# A minibinder for a Streptomyces Hsp90 activator homologue

The binder covers a surface made of helices, strands and loops, where aromatic side chains lie among patches of acidic ones. The target is a Streptomyces protein containing an Activator of Hsp90 ATPase homologue 1/2-like C-terminal domain, and the 88-residue minibinder meets it with its first helix. Every structure and binding verdict here is computed, and none has been checked by experiment.

Target: MTVTVDDRIEREVYVPAPIDRVWRVLTTPEHIRVWYAPGGCEIDPHPGGRLRFRWDEHGEFHGQVERAVPDTLFRFRLALEPDHAPSGPGEATLVEFALSPEGQGTRLRLAESGIRALAVPDDAKAKHAEYATLSWTSALEELAAIAAASHN

Starting binder: SRYRSYFFFQKKMARDMEKRRLRRLIRLSEARAEAIEEEGEDEDEEEEEELKKLKAKIKYLKRLLKRLEEEEEEDEEEEEEEEEEEDD

Folding the sequences together gives this model.
Amino acid sequence: MTVTVDDRIEREVYVPAPIDRVWRVLTTPEHIRVWYAPGGCEIDPHPGGRLRFRWDEHGEFHGQVERAVPDTLFRFRLALEPDHAPSGPGEATLVEFALSPEGQGTRLRLAESGIRALAVPDDAKAKHAEYATLSWTSALEELAAIAAASHN
Amino acid sequence: SRYRSYFFFQKKMARDMEKRRLRRLIRLSEARAEAIEEEGEDEDEEEEEELKKLKAKIKYLKRLLKRLEEEEEEDEEEEEEEEEEEDD
């Protein structure tokens, strides 16, 4: 089996929860610290808004929202390295969450793109793709668990 | 170098997220198993079979979690040893 570095990671999950619930879990800081950034986050979910994701001892990752259409689409740039705002191509990837109704629940799709354009060696691009795939897979499962929970 | 910090962080982030997922699955499975065991002699045949599967699942998940924790400790020990060998 031959493995090449793709520019794009795609994952999806079915969430047995209403789409507005999934959107809230996706975009609300108190939930994000459970499924993604355990050190907390700051998020302005509007175009041009700032994102900051804290990873305890790993630092703070900066991002900027490109599009935010409630219950539909959340797209943002995310810096490759902590504590740096992305200043141009090669320093960030593009992350997109797309939501659509499916039955009584929600189909949630994630894509991360721009990996081959990163200003790093090719083996670093491959490592990014490998680890980011694992991270997003785990994150989507945690997000789905939070959204599906029916606790008081 | 810069590349080594980048790889270390990405690996650690993925591992941290997977550990959180495994811990949640273990807790949920243990809670269900405990509920069945509290029924004692009143549990039916279907629940007895479920309990057996849950115990196997818990054991497997704990093994995966232990492996990730061991890998983390090995990485940290290797990094510390390299720093200590620097003095002249």
């Amino acid at each position: 089996m031959t493995v090449t570095v793709d520019d794009r990671i795609e994952r999806e999950v079915y969430v047995p929860a209403p789409i507005d619930r999934v959107w809230r879990v996706l975009t609300t800081p108190e939930h994000i610290r459970v499924w993604y950034a355990p050190g907390g986050c700051e998020i302005d979910p509007h175009p041009g808004g700032r994102l900051r994701f804290r990873w305890d001892e790993h630092g703070e990752f900066h991002g900027q929202v490109e599009r935010a259409v409630p219950d539909t689409l959340f797209r943002f740039r995310l810096a490759l390295e902590p504590d740096h705002a992305p200043s141009g191509p090669g320093e960030a990837t593009l992350v997109e969450f797309a939501l659509s109704p499916e039955g009584q629940g929600t189909r949630l799709r994630l894509a991360e793109s721009g990996i081959r354009a990163l200003a790093v060696p090719d083996d670093a691009k491959a490592k990014h793709a490998e680890y980011a795939t694992l991270s997003w897979t785990s994150a989507l499962e945690e997000l789905a668990a939070i959204a599906a929970a029916s606790h008081n | 170098s810069r590349y080594r910090s980048y790889f270390f962080f990405q690996k650690k982030m993925a591992r941290d997220m997977e550990k959180r997922r495994l811990r949640r699955l273990i807790r949920l499975s243990e809670a269900r198993a405990e509920a069945i065991e509290e029924e004692g002699e009143d549990e039916d045949e279907e629940e007895e079979e479920e309990l057996k599967k849950l115990k196997a699942k818990i054991k497997y998940l704990k093994r995966l979690l232990k492996r990730l924790e061991e890998e983390e400790e090995e990485d940290e020990e290797e990094e510390e040893e390299e720093e200590e060998e620097e003095d002249d």

Each step makes its swaps in the best design so far and is judged against that design. Swaps always name binder residues.

## Along the binder's first helix

Step 1. The binder's R2 and R24 form salt bridges with the target's E81 and E142, while R20 hydrogen-bonds to the target backbone at V34 and Y36. Do R2K, R20F and R24H leave predicted binding unchanged?

Result: No, predicted binding goes down, and the variant has no reliable placement. Phenylalanine cannot make arginine's hydrogen bonds and histidine is mostly uncharged, so lost polar contacts may be responsible.

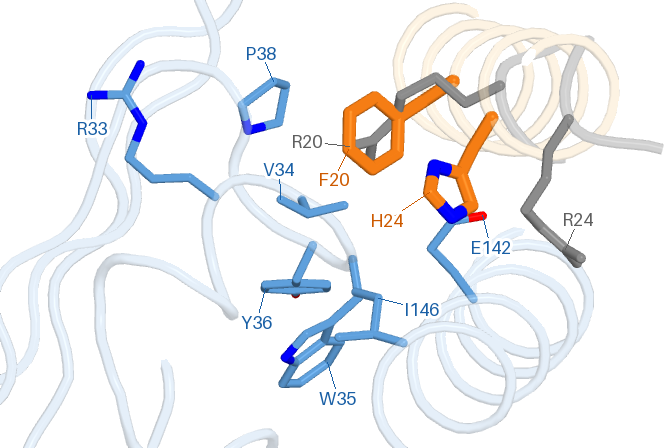
R20F and R24H near the target's V34, Y36 and E142, with old side chains gray, new ones orange and target residues blue. Here and below, any dashes link polar atoms that lie close in one sampled model; the text follows the consensus of the predictions, so the two can differ.

Step 2. The binder's F7 rests on the target's D123, A124 and K127, and E18 hydrogen-bonds to the target's S138. Do F7L and E18Q reduce the modelled affinity?

Result: No, predicted affinity increases greatly, and both swaps are kept. L7 stays against A124 and K127, Q18 meets the target's L134, and the binder's Y3 gains a hydrogen bond to the target backbone at A119. Leucine may fit more easily, or removing a negative charge near the target's acidic helix may help.

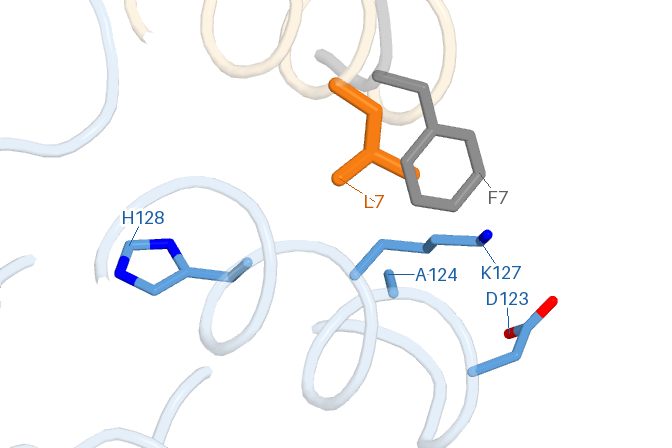
F7L beside the target's D123, A124 and K127.

Step 3. The binder's F9 lies on the target's W55, H58 and F61. A14 touches the target's Y131 and S135, and R20 bonds to its backbone. Is the F9Y, A14G, R20I variant a weaker or stronger partner?

Result: Much weaker, the prediction suggests, with no dependable binding arrangement. Glycine tends to loosen helices and isoleucine has no side-chain hydrogen bonds to offer, though tyrosine's added hydroxyl could also contribute.

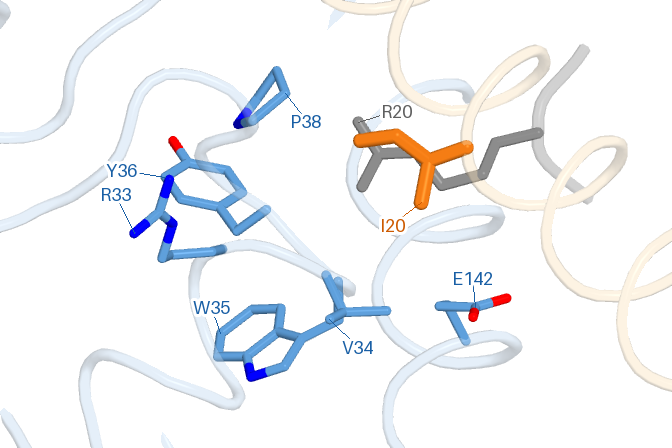
R20I near the target's V34, Y36 and P38.

Step 4. The binder's A14 sits against the target's Y131, and R21 lies across the target's S138 and E141, forming a salt bridge with the latter. Is the A14G, R21I variant a stronger binder?

Result: No, it is predicted to be far weaker, and its position is again uncertain. The recurrence of A14G casts suspicion on glycine, but the removal of R21 is an equally possible cause.

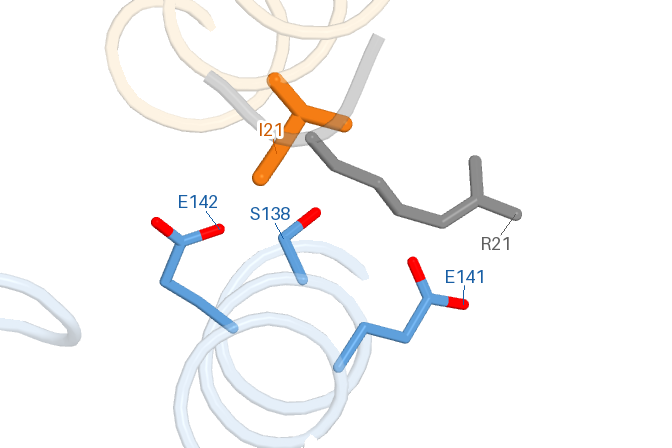
R21I beside the target's S138, E141 and E142.

## The aromatic patch and its acidic borders

Step 5. The binder's F9 covers the target's W55, H58 and F61, and R21 pairs with the target's E141. Would the F9R, R21L variant bind more weakly or more strongly?

Result: More strongly, by prediction, and both swaps carry forward. R9 lies along the target's H58 and P82 and forms a salt bridge with its E81. L21 spreads over the target's S138, E141 and E142. Arginine plausibly suits an aromatic patch with an acidic rim, while leucine can cover the carbon portions of glutamates.

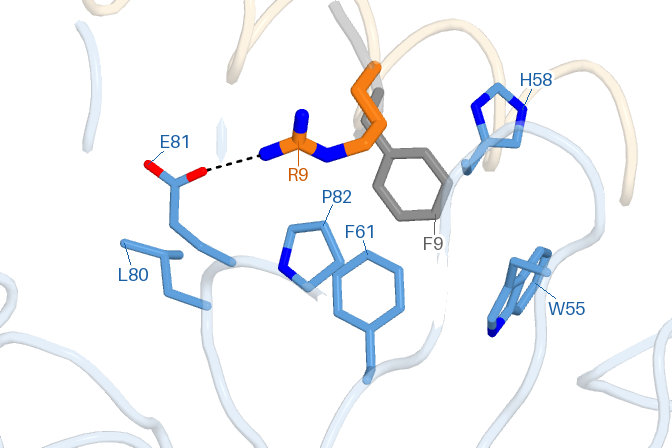
F9R among the target's W55, H58, F61, E81 and P82.

Step 6. The binder's Q10 touches the target's Y131, and M17 reaches the target's Y36, W55, S135 and A139. Do Q10I and M17L leave predicted binding unchanged?

Result: No, predicted binding goes down sharply. I10 adds contact with the target's K127, but L17 leaves Y36, W55 and A139 to sit on Y131, L134 and S135. The binder's R20 also loses its bond to Y36. Leucine may lack the reach to hold that side of the site.

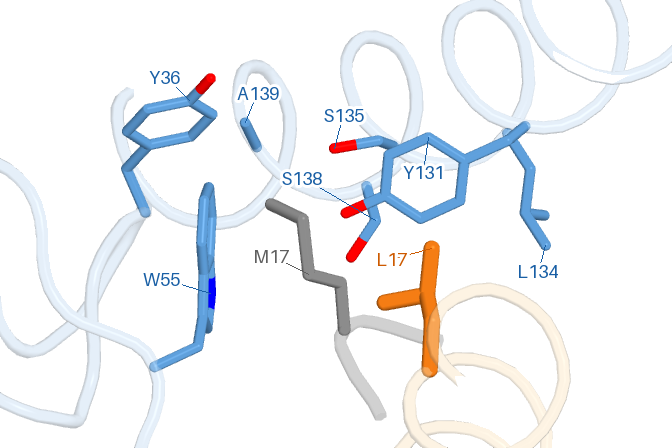
M17L with the target's Y36, W55, Y131 and S135.

Step 7. The binder's Q10 rests on the target's Y131, M17 lies among its Y36, W55, S135 and A139, and R20 bonds to its backbone at R33 and Y36. Do Q10L, M17H and R20S reduce the modelled affinity?

Result: No, predicted affinity increases, and all three are retained. L10 lies on the target's H128 and Y131. H17 hydrogen-bonds to the target's S135 and Y36 backbone, and S20 to its E142. Histidine may take over the arginine's hold on Y36, though the swaps share the credit.

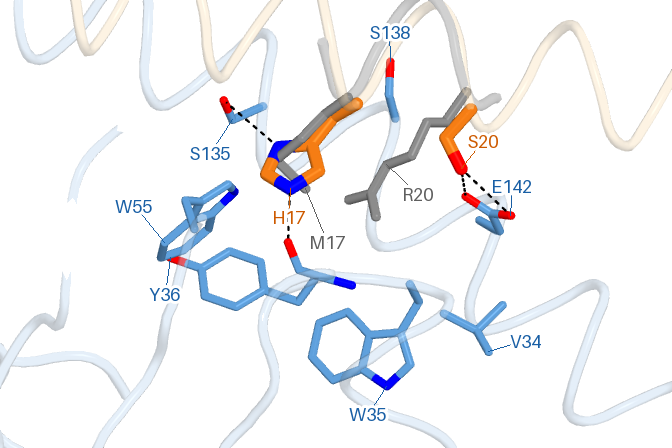
M17H and R20S near the target's Y36, S135 and E142.

## Contacts along the target's helices

Step 8. The binder's Y3 sits on the target's V120 and P121, L10 lies on its H128 and Y131, and Q18 only grazes its L134 and S138. Is the Y3F, L10S, Q18M variant a weaker or stronger partner?

Result: It appears far weaker in the model, which cannot place it with confidence. Serine is probably too small to cover the two rings beneath position 10, but the other swaps may matter too.

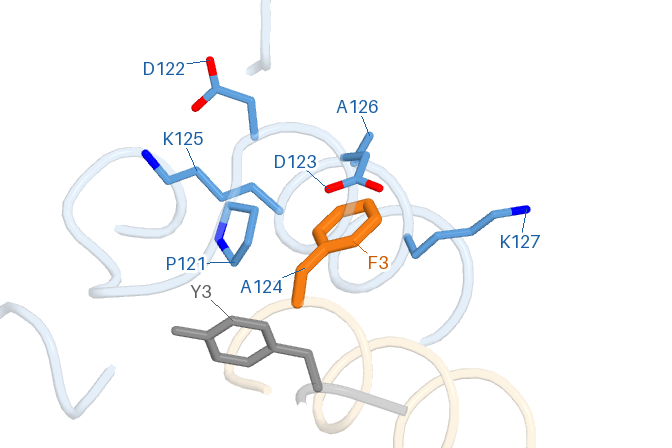
Y3F near the target's P121, with the variant laid onto the earlier design's pose.

Step 9. The binder's Y3 contacts the target's V120 and P121, and H17 bonds to its Y36 backbone and S135. Is the Y3F, H17W variant a stronger binder?

Result: No, it is predicted to be weaker. F3 keeps the same neighbours. W17 adds contact with the target's W55 and bonds to the backbone at W35 and Y36, but lacks the hydrogen bond to S135. That bond, or tyrosine's hydroxyl, may be worth more than the extra bulk.

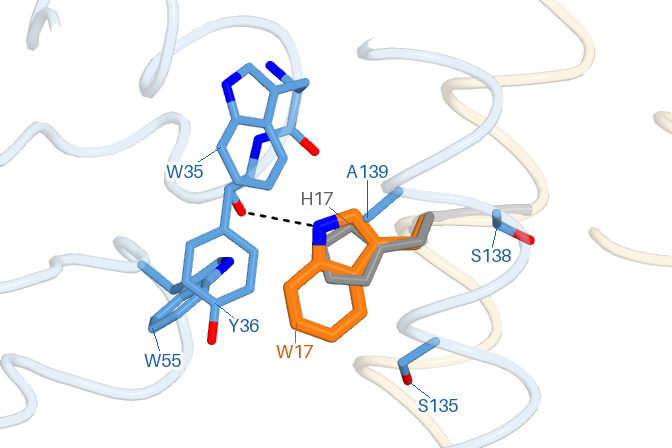
H17W among the target's W35, Y36, W55 and S135.

Step 10. The binder's L10 covers the target's H128 and Y131, K12 forms a salt bridge with its E57, and L21 lies over its S138, E141 and E142. Would the L10G, K12F, L21M variant bind more weakly or more strongly?

Result: Far more weakly, by prediction, with no trustworthy pose. Glycine removes the side chain at 10 and may destabilize the helix, a plausible cause among the three.

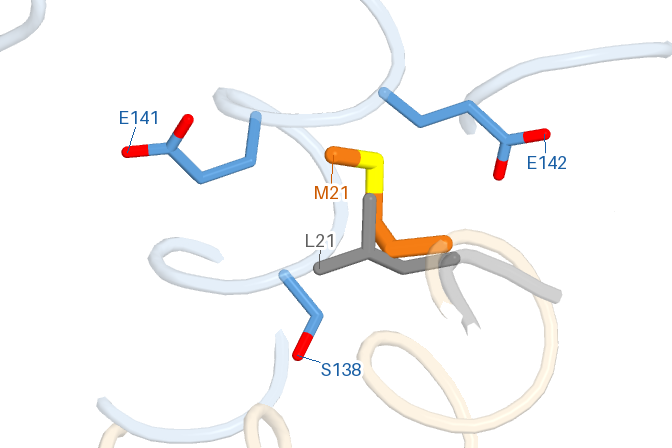
L21M near the target's S138, E141 and E142, with the variant laid onto the earlier design's pose.

Step 11. The binder's K11 leans on the target's Y131, D16 sits near the like-charged target residue E57, and H17 bonds to the target's Y36 and S135. Do K11L, D16K and H17N leave predicted binding unchanged?

Result: No, predicted binding falls steeply, and no clear arrangement emerges. Lysine at 16 could relieve repulsion, but any benefit may be outweighed by losing K11 or the histidine ring.

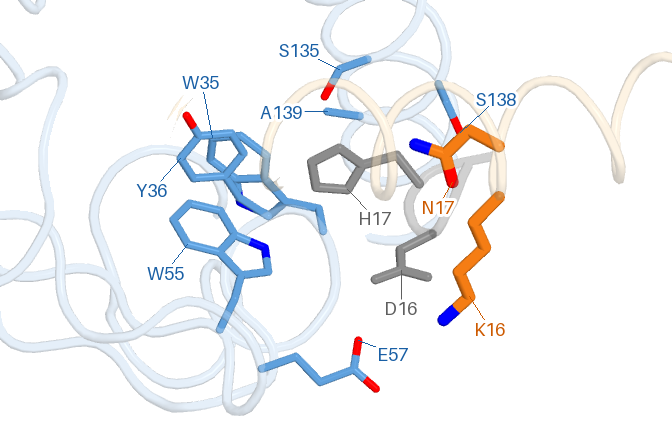
H17N and D16K near the target's Y36, E57 and S135.

Step 12. The binder's Y6 touches the target's L80 and hydrogen-bonds to its H128, while L21 covers its S138, E141 and E142. Do Y6V and L21I reduce the modelled affinity?

Result: Yes, predicted affinity decreases greatly, and the placement is doubtful. Valine lacks tyrosine's reach and hydroxyl. Both new residues also branch close to the backbone, which tends to suit helices less well.

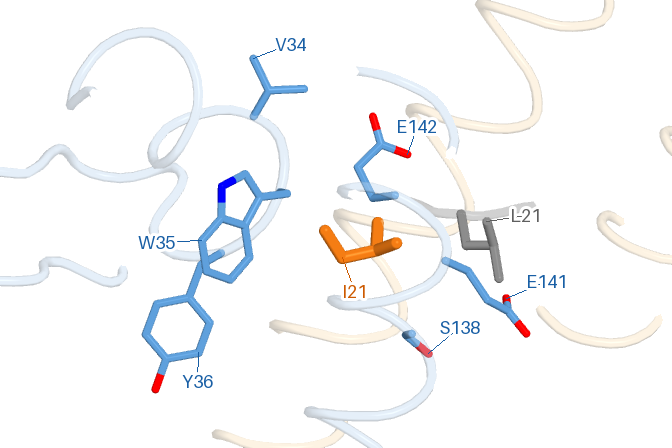
L21I beside the target's S138, E141 and E142.

## Around the target's H58 and E142

Step 13. The binder's S5 has no consistent target contact, M13 lies on the target's W55, H58 and F61, and R24 forms a salt bridge with its E142. Is the S5R, M13I, R24Q variant a weaker or stronger partner?

Result: Stronger, the prediction suggests, and all three swaps stay. R5 makes no lasting contact either, and I13 keeps methionine's neighbours. Q24 hydrogen-bonds to E142 and touches the target's I146, while the binder's L28 gains contact with the target's A145. This end of the helix may now seat more closely.

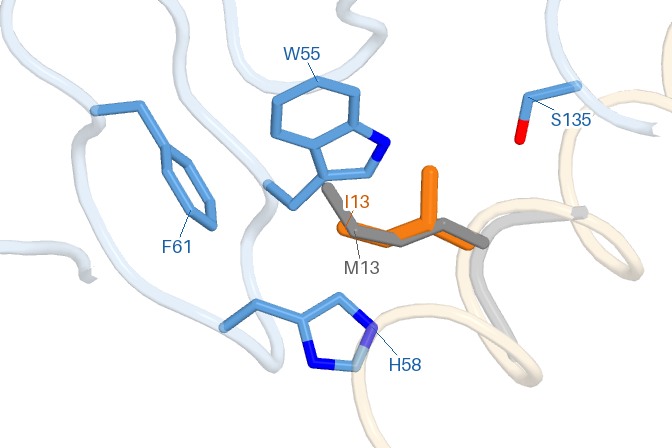
M13I against the target's W55, H58 and F61.

Step 14. The binder's R9 contacts the target's H58, F61 and P82 and pairs with its E81, while L21 rests on its S138, E141 and E142. Is the R9H, L21K variant a stronger binder?

Result: No, it is expected to be much weaker. H9 retains only H58, now with a hydrogen bond. K21 gains a salt bridge to E141 but leaves E142, and the contacts with the target's I146 and A145 disappear. The new polar bonds apparently cannot repay those losses.

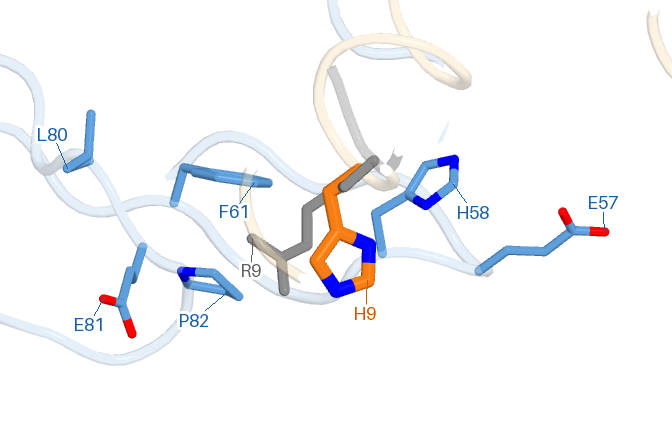
R9H near the target's H58, F61, E81 and P82.

Step 15. The binder's K12 touches the target's H58 and pairs with its E57, while D75, in the binder's second helix, has no regular contact. Would the K12Q, D75T variant bind more weakly or more strongly?

Result: Probably neither; predicted binding is roughly equal, so the best design so far stands. Q12 still touches H58 and T75 stays clear of the target, suggesting that the E57 salt bridge contributes little.

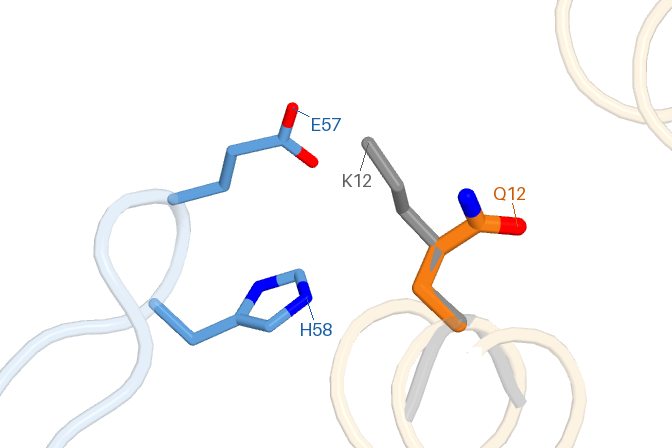
K12Q beside the target's E57 and H58.

Step 16. The binder's I13 meets the target's W55, H58 and F61, and L21 meets its S138, E141 and E142. Do I13L and L21N leave predicted binding unchanged?

Result: No, predicted binding drops substantially. L13 loses F61, and N21 trades leucine's packing for a hydrogen bond to E141. Contacts with the target's I146 and A145 vanish as in step 14, hinting that leucine at 21 helps seat this end.

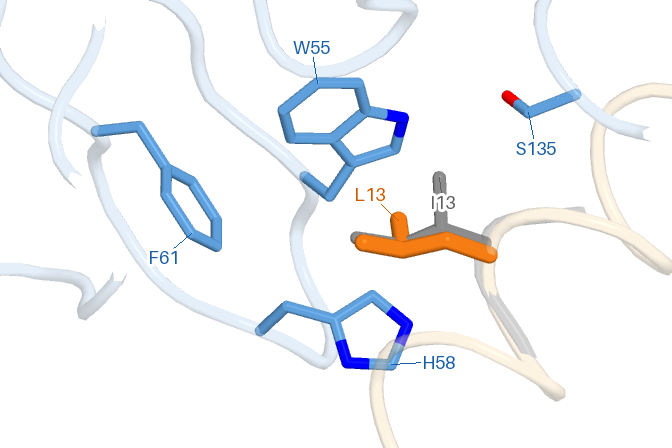
I13L against the target's W55, H58 and F61.

## What this target wants from a binder

The best design overall comes from step 13 and combines S5R, F7L, F9R, Q10L, M13I, M17H, E18Q, R20S, R21L and R24Q. Its interface is confidently modelled, and its predicted binding is far better than the starting design's.

Final binder: SRYRRYLFRLKKIARDHQKSLLRQLIRLSEARAEAIEEEGEDEDEEEEEELKKLKAKIKYLKRLLKRLEEEEEEDEEEEEEEEEEEDD

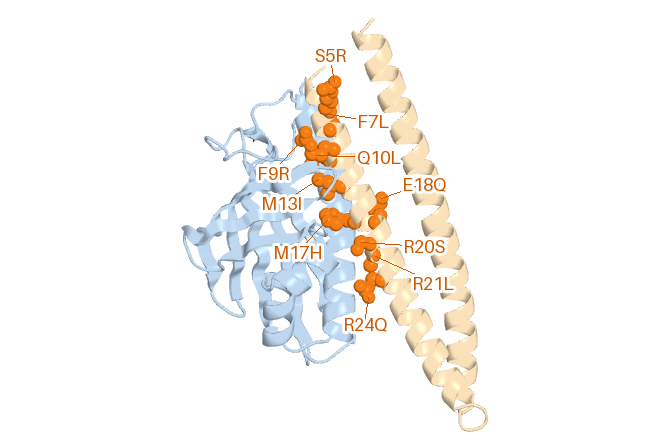
The whole final complex, with the target pale blue, the binder pale orange and side chains that differ from the start as orange spheres.

The predictions favor one helix with nonpolar side chains at moderate size: L7 on the target's A124 and K127, L10 on H128 and Y131, I13 on W55, H58 and F61, and L21 across S138, E141 and E142. The binder's Y3 and Y6 hold the target's loops at one end, and L28 meets the target's A145 and A149 at the other.

They also favor polar groups with specific partners: a long, positive R9 reaching the target's E81, an H17 ring bonding to Y36 and S135, and neutral S20 and Q24 bonding to E142. The charge on the binder's K12 seems dispensable.

Because swaps come in groups, warnings about single positions remain inferences. The predictions discourage glycine at binder positions 10 and 14, serine at 10, valine at 6, bulky nonpolar residues at 20, leucine, tryptophan or asparagine at 17, and giving up leucine's packing at 21 for a polar bond.